Researcher: A helical protein surface that mixes greasy side chains with charged ones poses a chemical problem: a binder must cover the former without leaving the latter short of polar partners. Here the target is a bacterial MerR family transcriptional regulator, and the binder is a nanobody.

Target sequence: MHIGELAREAGVNIQTIRFYEREKLLPQPARTSSGYRDYQPRDLDRVMFIRRNHEIGFTLAEIRQLLELHAALENMPQPMRHRPAEVREIIRLGRERLAQVNAKIGVLKEMKKQLEALVRHLEQSALITCPVAQSDGAATSRRPPRSLSRTRS

Starting nanobody: QVQLVESGGGSVQAGGSLRLSCAASGSTISGLTMAWFRQAPGKGREGVAVISFGTYYADAVKGRFTISQDNAKNTLYLQMNSLKPEDTAMYYCAANLGFYGPYSSLEPDKQHYWGQGTQVTVSS

Here is the predicted structure of the unmutated complex.
């Protein structure tokens, strides 16, 4: 597929794909007989992987490490017991990446707790401010409605 | 070490529906990328659907088939609606270790585990 189709399928712009190539996160593709870049389904999967992990909050350096683990798993020796040192190294890399993922989960869990507490506080404050607003339609005709867009941080 | 056993195949008239199940044992499916494949007579295996951070379908089944999984039952499903005679095939459950993207996971050579298959026959 051409770069324009890759961008559309991956949900990114062409500049993002060129950026990933400059950062060596996406390998340079083969060329067509006409000299255009020829991207494969694997390239689409890779762009989607990079985008998804970046949206979650991984840095490009962390994403490169995840891609290195993926490459190591593709080349896993079979049967594994015949090359125990290679298998142990892949396990070590996997454990390091798992620790990075767990750290992100920990941060997200704390953010969730903070947002839950904030939302509960705001809901309680709104009930205190307007305890009967929903039960009395006539009462709201005398005052301008409170706007949620006027919230203070 | 993962074992996959398909069920729910059978014969149905065109326009009908079937629901396939794939029971997994030996490992949990929540850590795997799960997929359905099919093989029509005289053809190679082709990817039908994948579940991995979302659902992905071959063009021929998009809008008619729905892949889902129940992690508590360790079971993968394929709901097949509006069946056509062209859907007649042996259907296989498959899994890979979860590091391939969804489009690579539709490739037969990327799968680490296969079920034995269940026959689906759609008569006109």
């Amino acid at each position: 597929m051409h770069i324009g189709e890759l961008a559309r399928e991956a949900g990114v712009n062409i500049q993002t794909i060129r950026f990933y190539e400059r950062e060596k996160l996406l390998p340079q593709p083969a060329r067509t007989s006409s000299g255009y870049r020829d991207y494969q389904p694997r390239d689409l999967d890779r762009v989607m992987f990079i985008r998804r992990n970046h949206e979650i909050g991984f840095t490009l350096a962390e994403i490169r490490q995840l891609l290195e683990l993926h490459a190591a798993l593709e080349n896993m020796p079979q049967p594994m017991r015949h090359r125990p040192a290679e298998v142990r190294e892949i396990i070590r890399l996997g454990r390091e990446r798992l620790a990075q993922v767990n750290a992100k989960i920990g941060v997200l869990k704390e953010m969730k707790k903070q947002l839950e507490a904030l939302v509960r506080h705001l809901e309680q404050s709104a009930l205190i401010t307007c305890p009967v607003a929903q039960s009395d339609g006539a009462a709201t005709s005398r005052r301008p409605p409170r706007s949620l867009s006027r919230t203070r941080s | 070490q993962v074992q996959l056993v398909e069920s729910g195949g059978g014969s149905v008239q065109a326009g009908g529906s079937l629901r396939l199940s794939c029971a997994a044992s030996g490992s949990t499916i929540s850590g795997l990328t799960m997929a359905w494949f099919r093989q029509a007579p005289g053809k190679g295996r082709e990817g039908v659907a994948v579940i991995s951070f979302g659902t992905y379908y071959a063009d021929a089944v998009k809008g008619r088939f729905t892949i889902s999984q129940d992690n508590a039952k360790n079971t993968l499903y394929l709901q097949m609606n509006s069946l056509k005679p062209e859907d007649t095939a042996m259907y296989y459950c498959a899994a890979n270790l979860g590091f391939y993207g969804p489009y690579s996971s539709l490739e037969p050579d990327k799968q680490h585990y296969w079920g034995q298959g269940t026959q689906v026959t759609v008569s006109s």

Numbering runs sequentially along each chain, with no antibody scheme. Where does the nanobody sit?

Modeller: Every structure and every verdict on binding here is a prediction from a modelled interface, not a measurement. In CDR3, Phe99 rests against the target's Leu69, His70 and Leu73, Tyr100 meets its Glu74, and Tyr103 and Ser104 hydrogen-bond to its Asp45. In CDR2, Phe53 and Tyr56 touch the target's Arg52 and Met48. Each mutant is compared with the parent sequence, meaning the best design so far.

Researcher: What does asparagine in place of Gly54 do in CDR2?

Modeller: It scores far below the parent sequence. The glycine has no steady contact with the target, and the mutant cannot be placed with confidence, so the contacts offer no explanation.

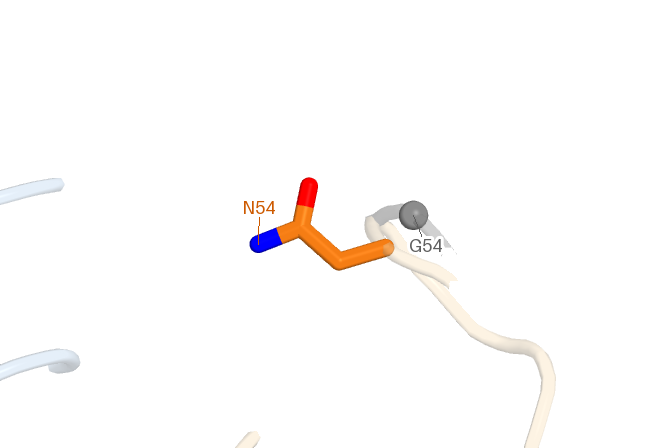
Asparagine in place of Gly54, laid onto the earlier pose with no target residue near enough to draw; close-ups show old side chains gray, new ones orange and target residues blue. Throughout, dashed lines are the polar contacts of just the one model drawn; the text counts only contacts that most of the models share.

Researcher: And glutamate in place of Tyr103, in CDR3?

Modeller: That ranks much lower, with no reliable pose. The tyrosine lies against the target's Pro41, Leu44 and Asp45, and its backbone bonds to Asp45. Glutamate gives up the ring and probably brings a negative charge too near that aspartate.

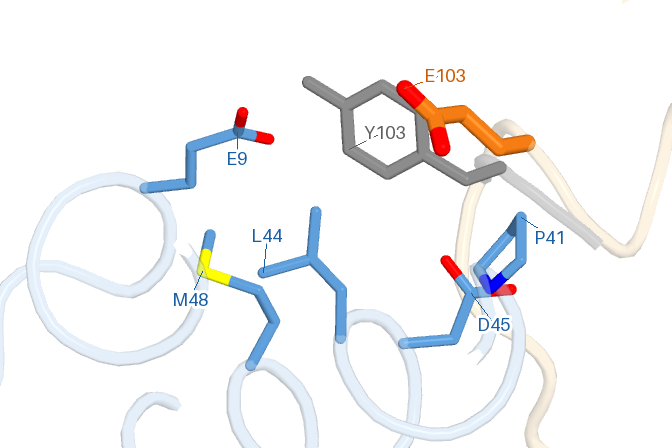
Glutamate in place of Tyr103, with target residues Pro41, Leu44, Asp45 and Met48.

Researcher: How about histidine in place of Tyr100, in the same loop?

Modeller: The mutant scores far below its parent. Tyrosine leans on the target's Glu74, whereas histidine yields no trustworthy arrangement. A smaller, more polar ring may supply too little packing surface.

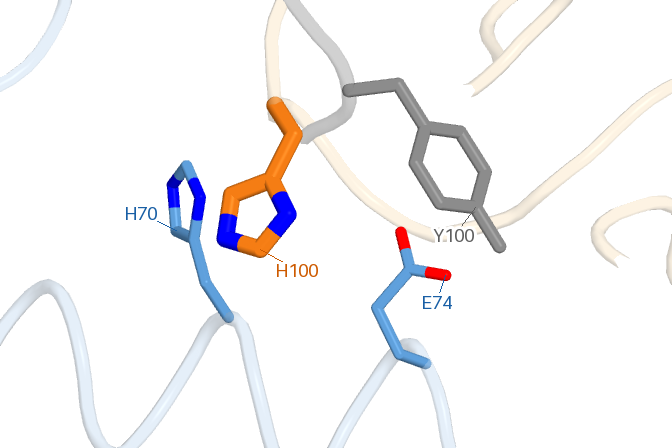
Histidine in place of Tyr100, with the target's His70 and Glu74.

Researcher: Phenylalanine in place of Tyr100?

Modeller: It ranks about level, so the parent sequence stays. The pose shifts, and the ring leaves the target's Glu74 for Phe49, Leu67 and His70. The binder's Leu97 gains contact with the target's Leu73 and Met76, and binder Glu107 forms a salt bridge with target Arg42. However, the CDR2 contacts and Phe99's backbone hydrogen bond disappear, so gains and losses may cancel.

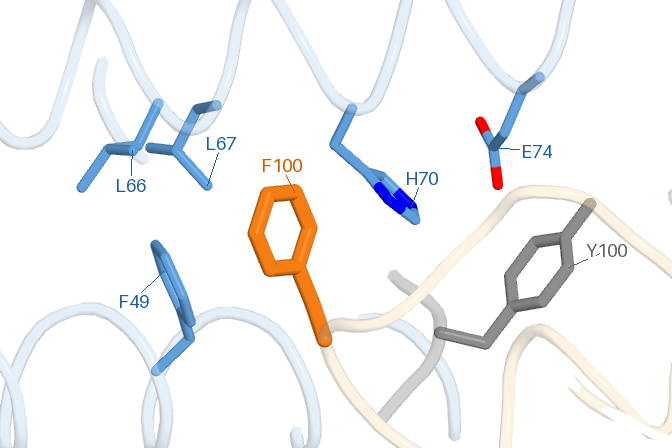
Phenylalanine in place of Tyr100, with target residues Phe49, Leu67, His70 and Glu74.

Researcher: What about asparagine in place of Gly54, together with glycine in place of Pro102 and arginine in place of Lys110 in CDR3?

Modeller: This mutant scores above the parent sequence and replaces it, carrying all three mutations forward. Asn54 only grazes the target's Arg52. Where proline brushed the target's Asp45 and Met48, Gly102 makes a backbone hydrogen bond to Asp45; glycine has an amide hydrogen to offer, which proline lacks. Arg110 forms a salt bridge with the target's Glu74, where lysine had no steady partner.

The pose also moves. The binder's Leu97 reaches the target's Leu73 and Met76, and Phe99 reaches its Leu66, while the binder's Phe53, Tyr56 and Tyr103 lose their packing against Arg52, Met48 and Asp45, respectively. No single mutation can take the credit, and Asn54 alone ranked far lower.

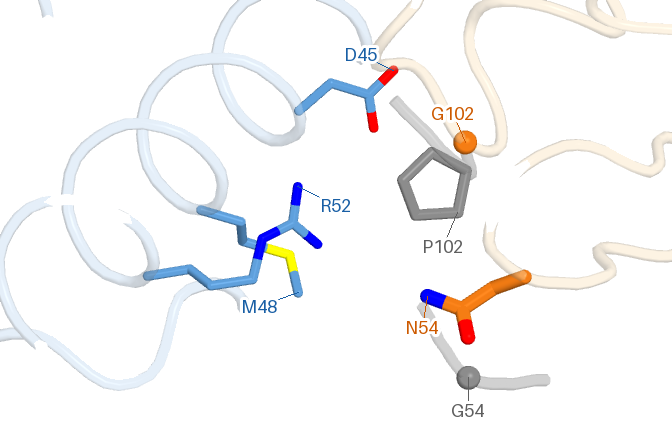
Glycine in place of Pro102 and asparagine in place of Gly54, with the target's Asp45, Met48 and Arg52.

Researcher: How does tyrosine in place of Phe99 fare in CDR3?

Modeller: The two score about the same, and phenylalanine stays. Both rings sit against the target's Phe49, Leu69, His70 and Leu73, with a backbone bond to His70. Tyrosine swaps packing against the target's Leu66 for a hydrogen bond to that residue's backbone, apparently an even trade.

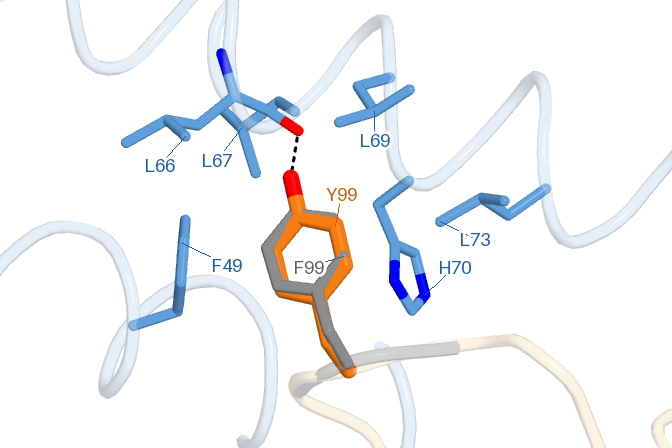
Tyrosine in place of Phe99, with target residues Phe49, Leu66, Leu69, His70 and Leu73.

Researcher: And glycine in place of Ser104, further along CDR3?

Modeller: It ranks higher and becomes the parent sequence. Serine touches the target's Arg42 and bonds to Asp45 through both side chain and backbone. Glycine keeps only the backbone bond, so the contacts alone do not explain the gain. Perhaps the loop settles around Asp45 more easily without a side chain here.

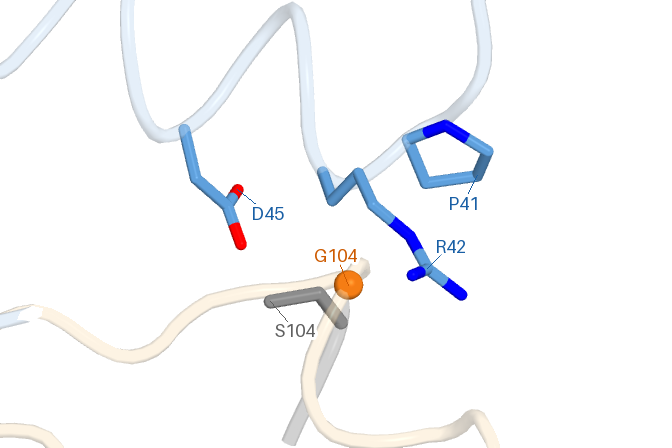
Glycine in place of Ser104, with the target's Pro41, Arg42 and Asp45.

Researcher: Isoleucine in place of Gly104?

Modeller: That scores far below the parent sequence. The backbone bond to the target's Asp45 survives, and binder Tyr103 gains packing against target Pro41 and Asp45. But the binder's Gly102 loses its bond to Asp45, and Tyr100 loses the target's Arg46. A bulky, branched side chain seems to distort this stretch of loop.

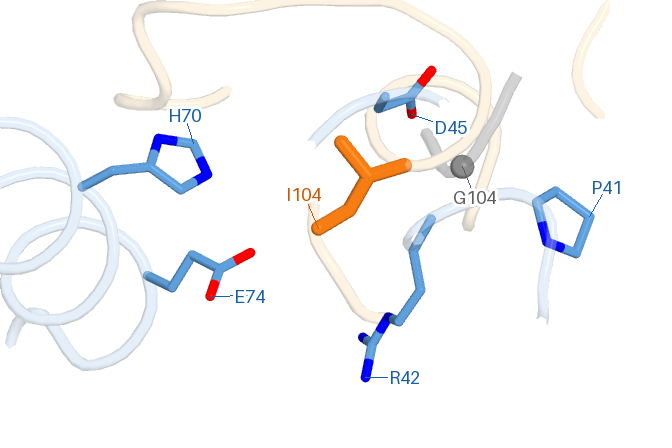
Isoleucine in place of Gly104, with target residues including Pro41, Arg42 and Asp45.

Researcher: What happens with leucine in place of Tyr113, at the end of CDR3?

Modeller: The mutant ranks lower. Tyrosine just brushes the target's Gln78 and Met80, and leucine makes no lasting contact. That light touch may matter, or the ring may support the loop itself.

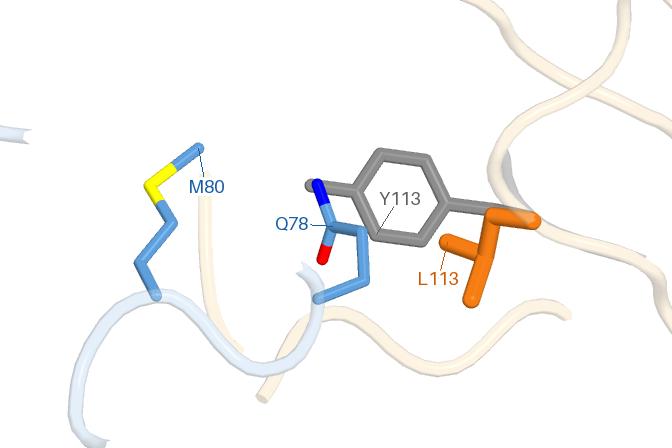
Leucine in place of Tyr113, with the target's Gln78 and Met80.

Researcher: Phenylalanine in place of Tyr103?

Modeller: It scores below the parent. Tyrosine's backbone bonds to the target's Asp45; phenylalanine loses that bond and lies against the target's Asp45, Arg46, Phe49, Leu67 and His70. Removing the hydroxyl may draw the ring toward this greasier patch at the expense of the loop's hydrogen bonding.

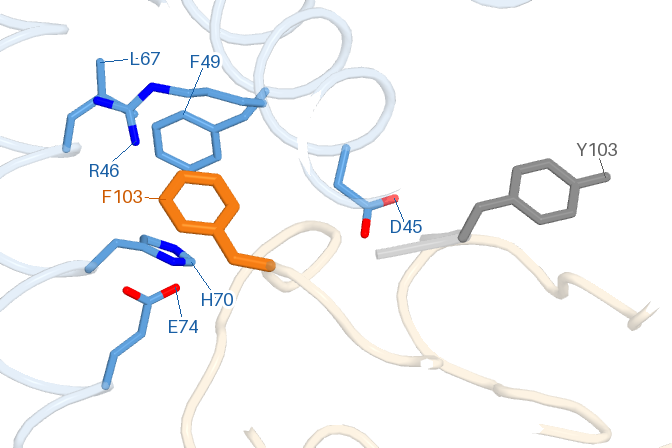
Phenylalanine in place of Tyr103, with the old binder laid onto the new pose, near target residues Asp45, Arg46, Phe49, Leu67 and His70.

Researcher: And leucine in place of Phe99?

Modeller: Leucine ranks higher and joins the parent sequence. It touches the same target residues, Phe49, Leu66, Leu69, His70 and Leu73, and keeps the backbone bond to His70. With the partners unchanged, my inference is that a compact aliphatic side chain fits this hydrophobic pocket better than a flat ring.

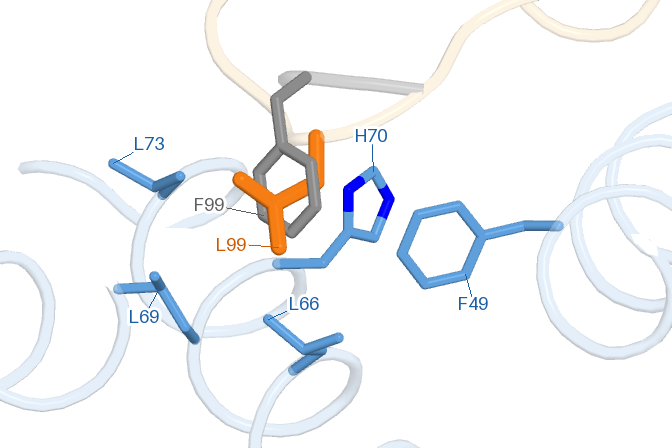
Leucine in place of Phe99, with target residues Phe49, Leu66, Leu69, His70 and Leu73.

Researcher: Asparagine in place of Leu99?

Modeller: It scores far below leucine, and its position on the target is uncertain. The two are similar in size, but an amide among the target's leucines and Phe49 would probably shed water without finding enough polar partners.

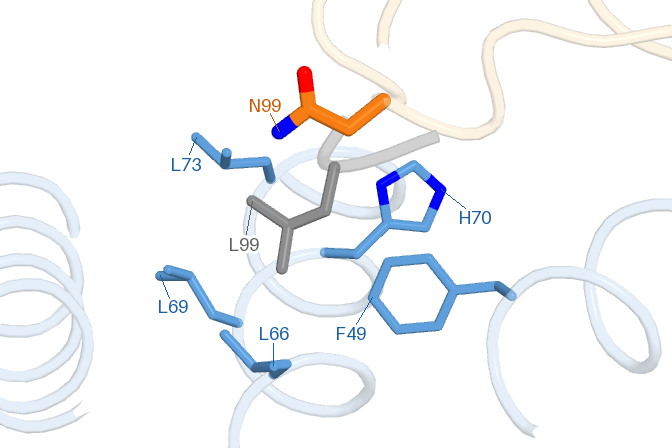
Asparagine in place of Leu99, with target residues Phe49, Leu66, Leu69, His70 and Leu73.

Researcher: Tyrosine in place of Leu99?

Modeller: The mutant ranks much lower. Most of leucine's contacts remain, and tyrosine again trades packing against the target's Leu66 for a bond to its backbone. Tyrosine matched phenylalanine earlier, but it now faces leucine, in a loop that also carries Gly104. The result is consistent with a pocket that accommodates rings less comfortably.

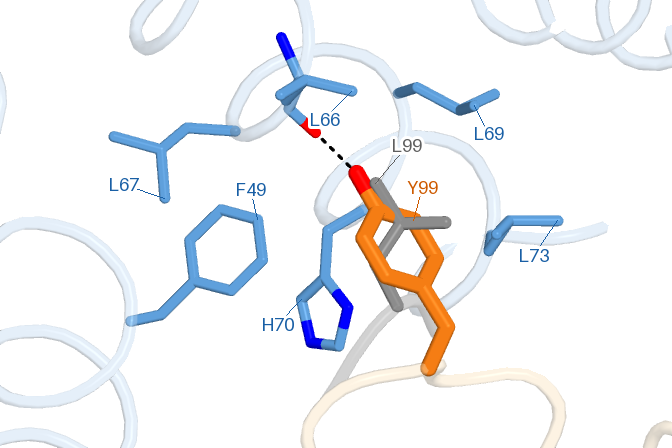
Tyrosine in place of Leu99, with target residues Phe49, Leu66, Leu69, His70 and Leu73.

Researcher: Alanine in place of Leu99?

Modeller: Alanine scores far below the parent sequence. It only skims the target's His70 and Glu74, giving up leucine's pocket contacts. The binder's Gly98 picks up a backbone bond to His70, but Gly102 loses its bond to the target's Asp45, and binder His112 its bond to the backbone of target Leu73. A methyl group appears too small to anchor the loop.

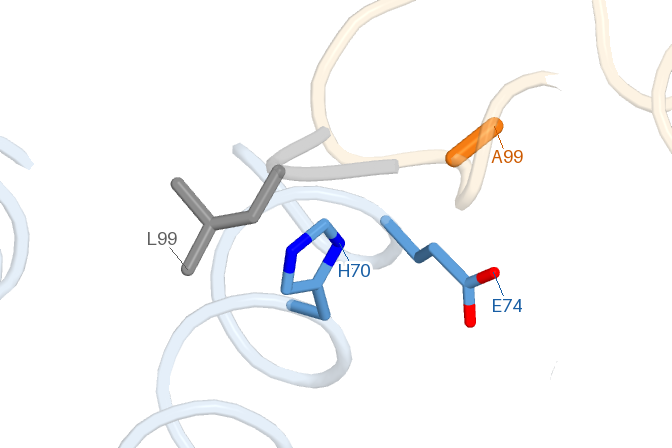
Alanine in place of Leu99, with the old binder laid onto the new pose, beside the target's His70 and Glu74.

Researcher: What about valine in place of Tyr100?

Modeller: It ranks lower. In the current parent, tyrosine lies against the target's Asp45, Arg46, Phe49 and His70 and hydrogen-bonds to His70. Valine loses Arg46 and bonds to His70 through its backbone instead. Binder Leu99 also loses Phe49, and Gly102 its bond to Asp45, suggesting that the ring helps seat its neighbours.

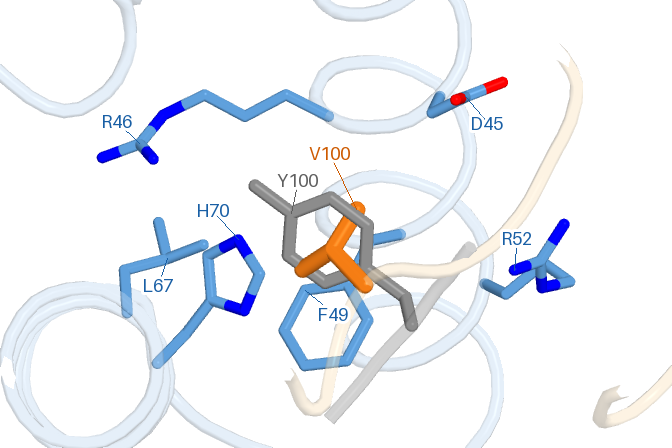
Valine in place of Tyr100, with target residues Asp45, Arg46, Phe49 and His70.

Researcher: Alanine in place of Phe53, in CDR2?

Modeller: The ranking is essentially unchanged, and the parent sequence keeps phenylalanine. In this parent the ring rests on the target's Arg52, while alanine has no regular contact. That interaction seems to contribute little.

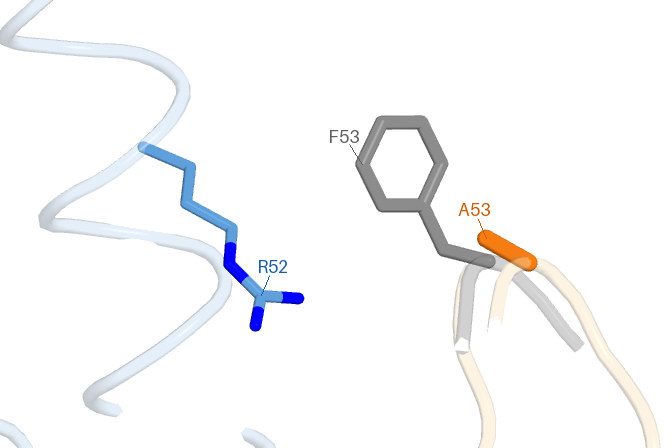
Alanine in place of Phe53, with the target's Arg52.

Researcher: Glycine in place of Tyr100?

Modeller: That scores far below the parent. None of tyrosine's contacts persists, and the binder's Leu99 loses the target's Leu66 while Gly102 loses its bond to Asp45. Removing the side chain costs more than shortening it to valine, as expected if nonpolar bulk here supports the loop.

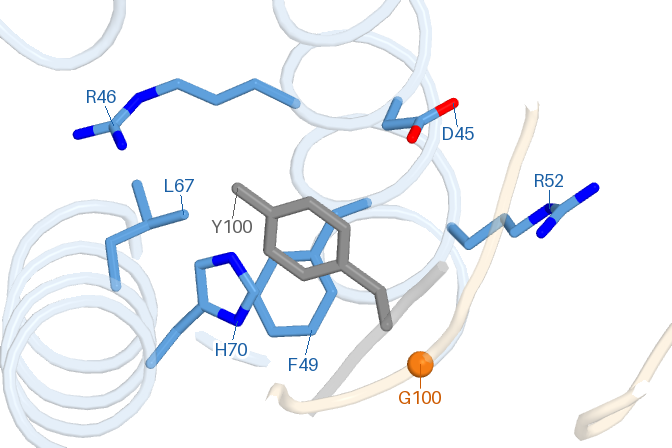
Glycine in place of Tyr100, with target residues Asp45, Arg46, Phe49 and His70.

Researcher: Which design comes out best overall?

Modeller: The one carrying Asn54, Leu99, Gly102, Gly104 and Arg110. It ranks far higher than the start, and its predicted interface is confident.

Final nanobody: QVQLVESGGGSVQAGGSLRLSCAASGSTISGLTMAWFRQAPGKGREGVAVISFNTYYADAVKGRFTISQDNAKNTLYLQMNSLKPEDTAMYYCAANLGLYGGYGSLEPDRQHYWGQGTQVTVSS

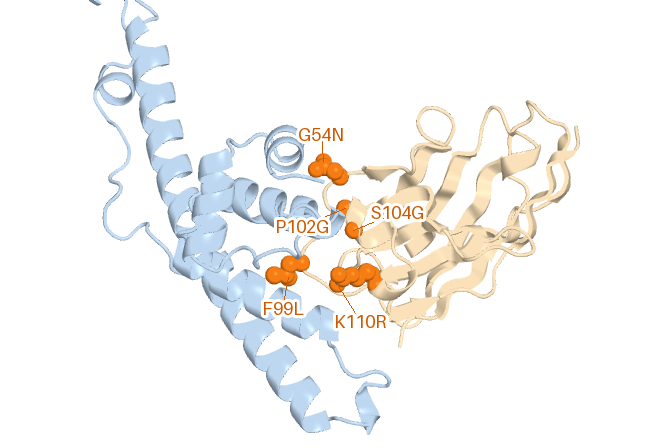
The whole final complex, with the target pale blue, the binder pale orange and side chains that differ from the start as orange spheres.

Researcher: So what does this target want from a binder?

Modeller: The predictions favor an interface carried by CDR3. At binder position 99 they favor leucine, filling the pocket formed by the target's Phe49, Leu66, Leu69, His70 and Leu73, over a ring, an amide or a methyl group. Position 100 does well with a large aromatic side chain against the target's Arg46, Phe49 and His70. The binder's Gly102, Tyr103 and Gly104 present their backbone to the target's Asp45, and the predictions disfavor bulk at 104 and either glutamate or loss of the hydroxyl at 103.

Around this core, the binder's Leu97 covers the target's Leu73 and Met76, His112 bonds to the backbone of its Leu73 and Glu74, and tyrosine is preferred to leucine at 113. The Phe53 ring looks dispensable. Arg110 is less certain, since it ends up near the like-charged Arg42 of the target, without its earlier salt bridge. Above all, the predictions favor a snugly filled hydrophobic pocket and a loop backbone left free to bond to the target's Asp45.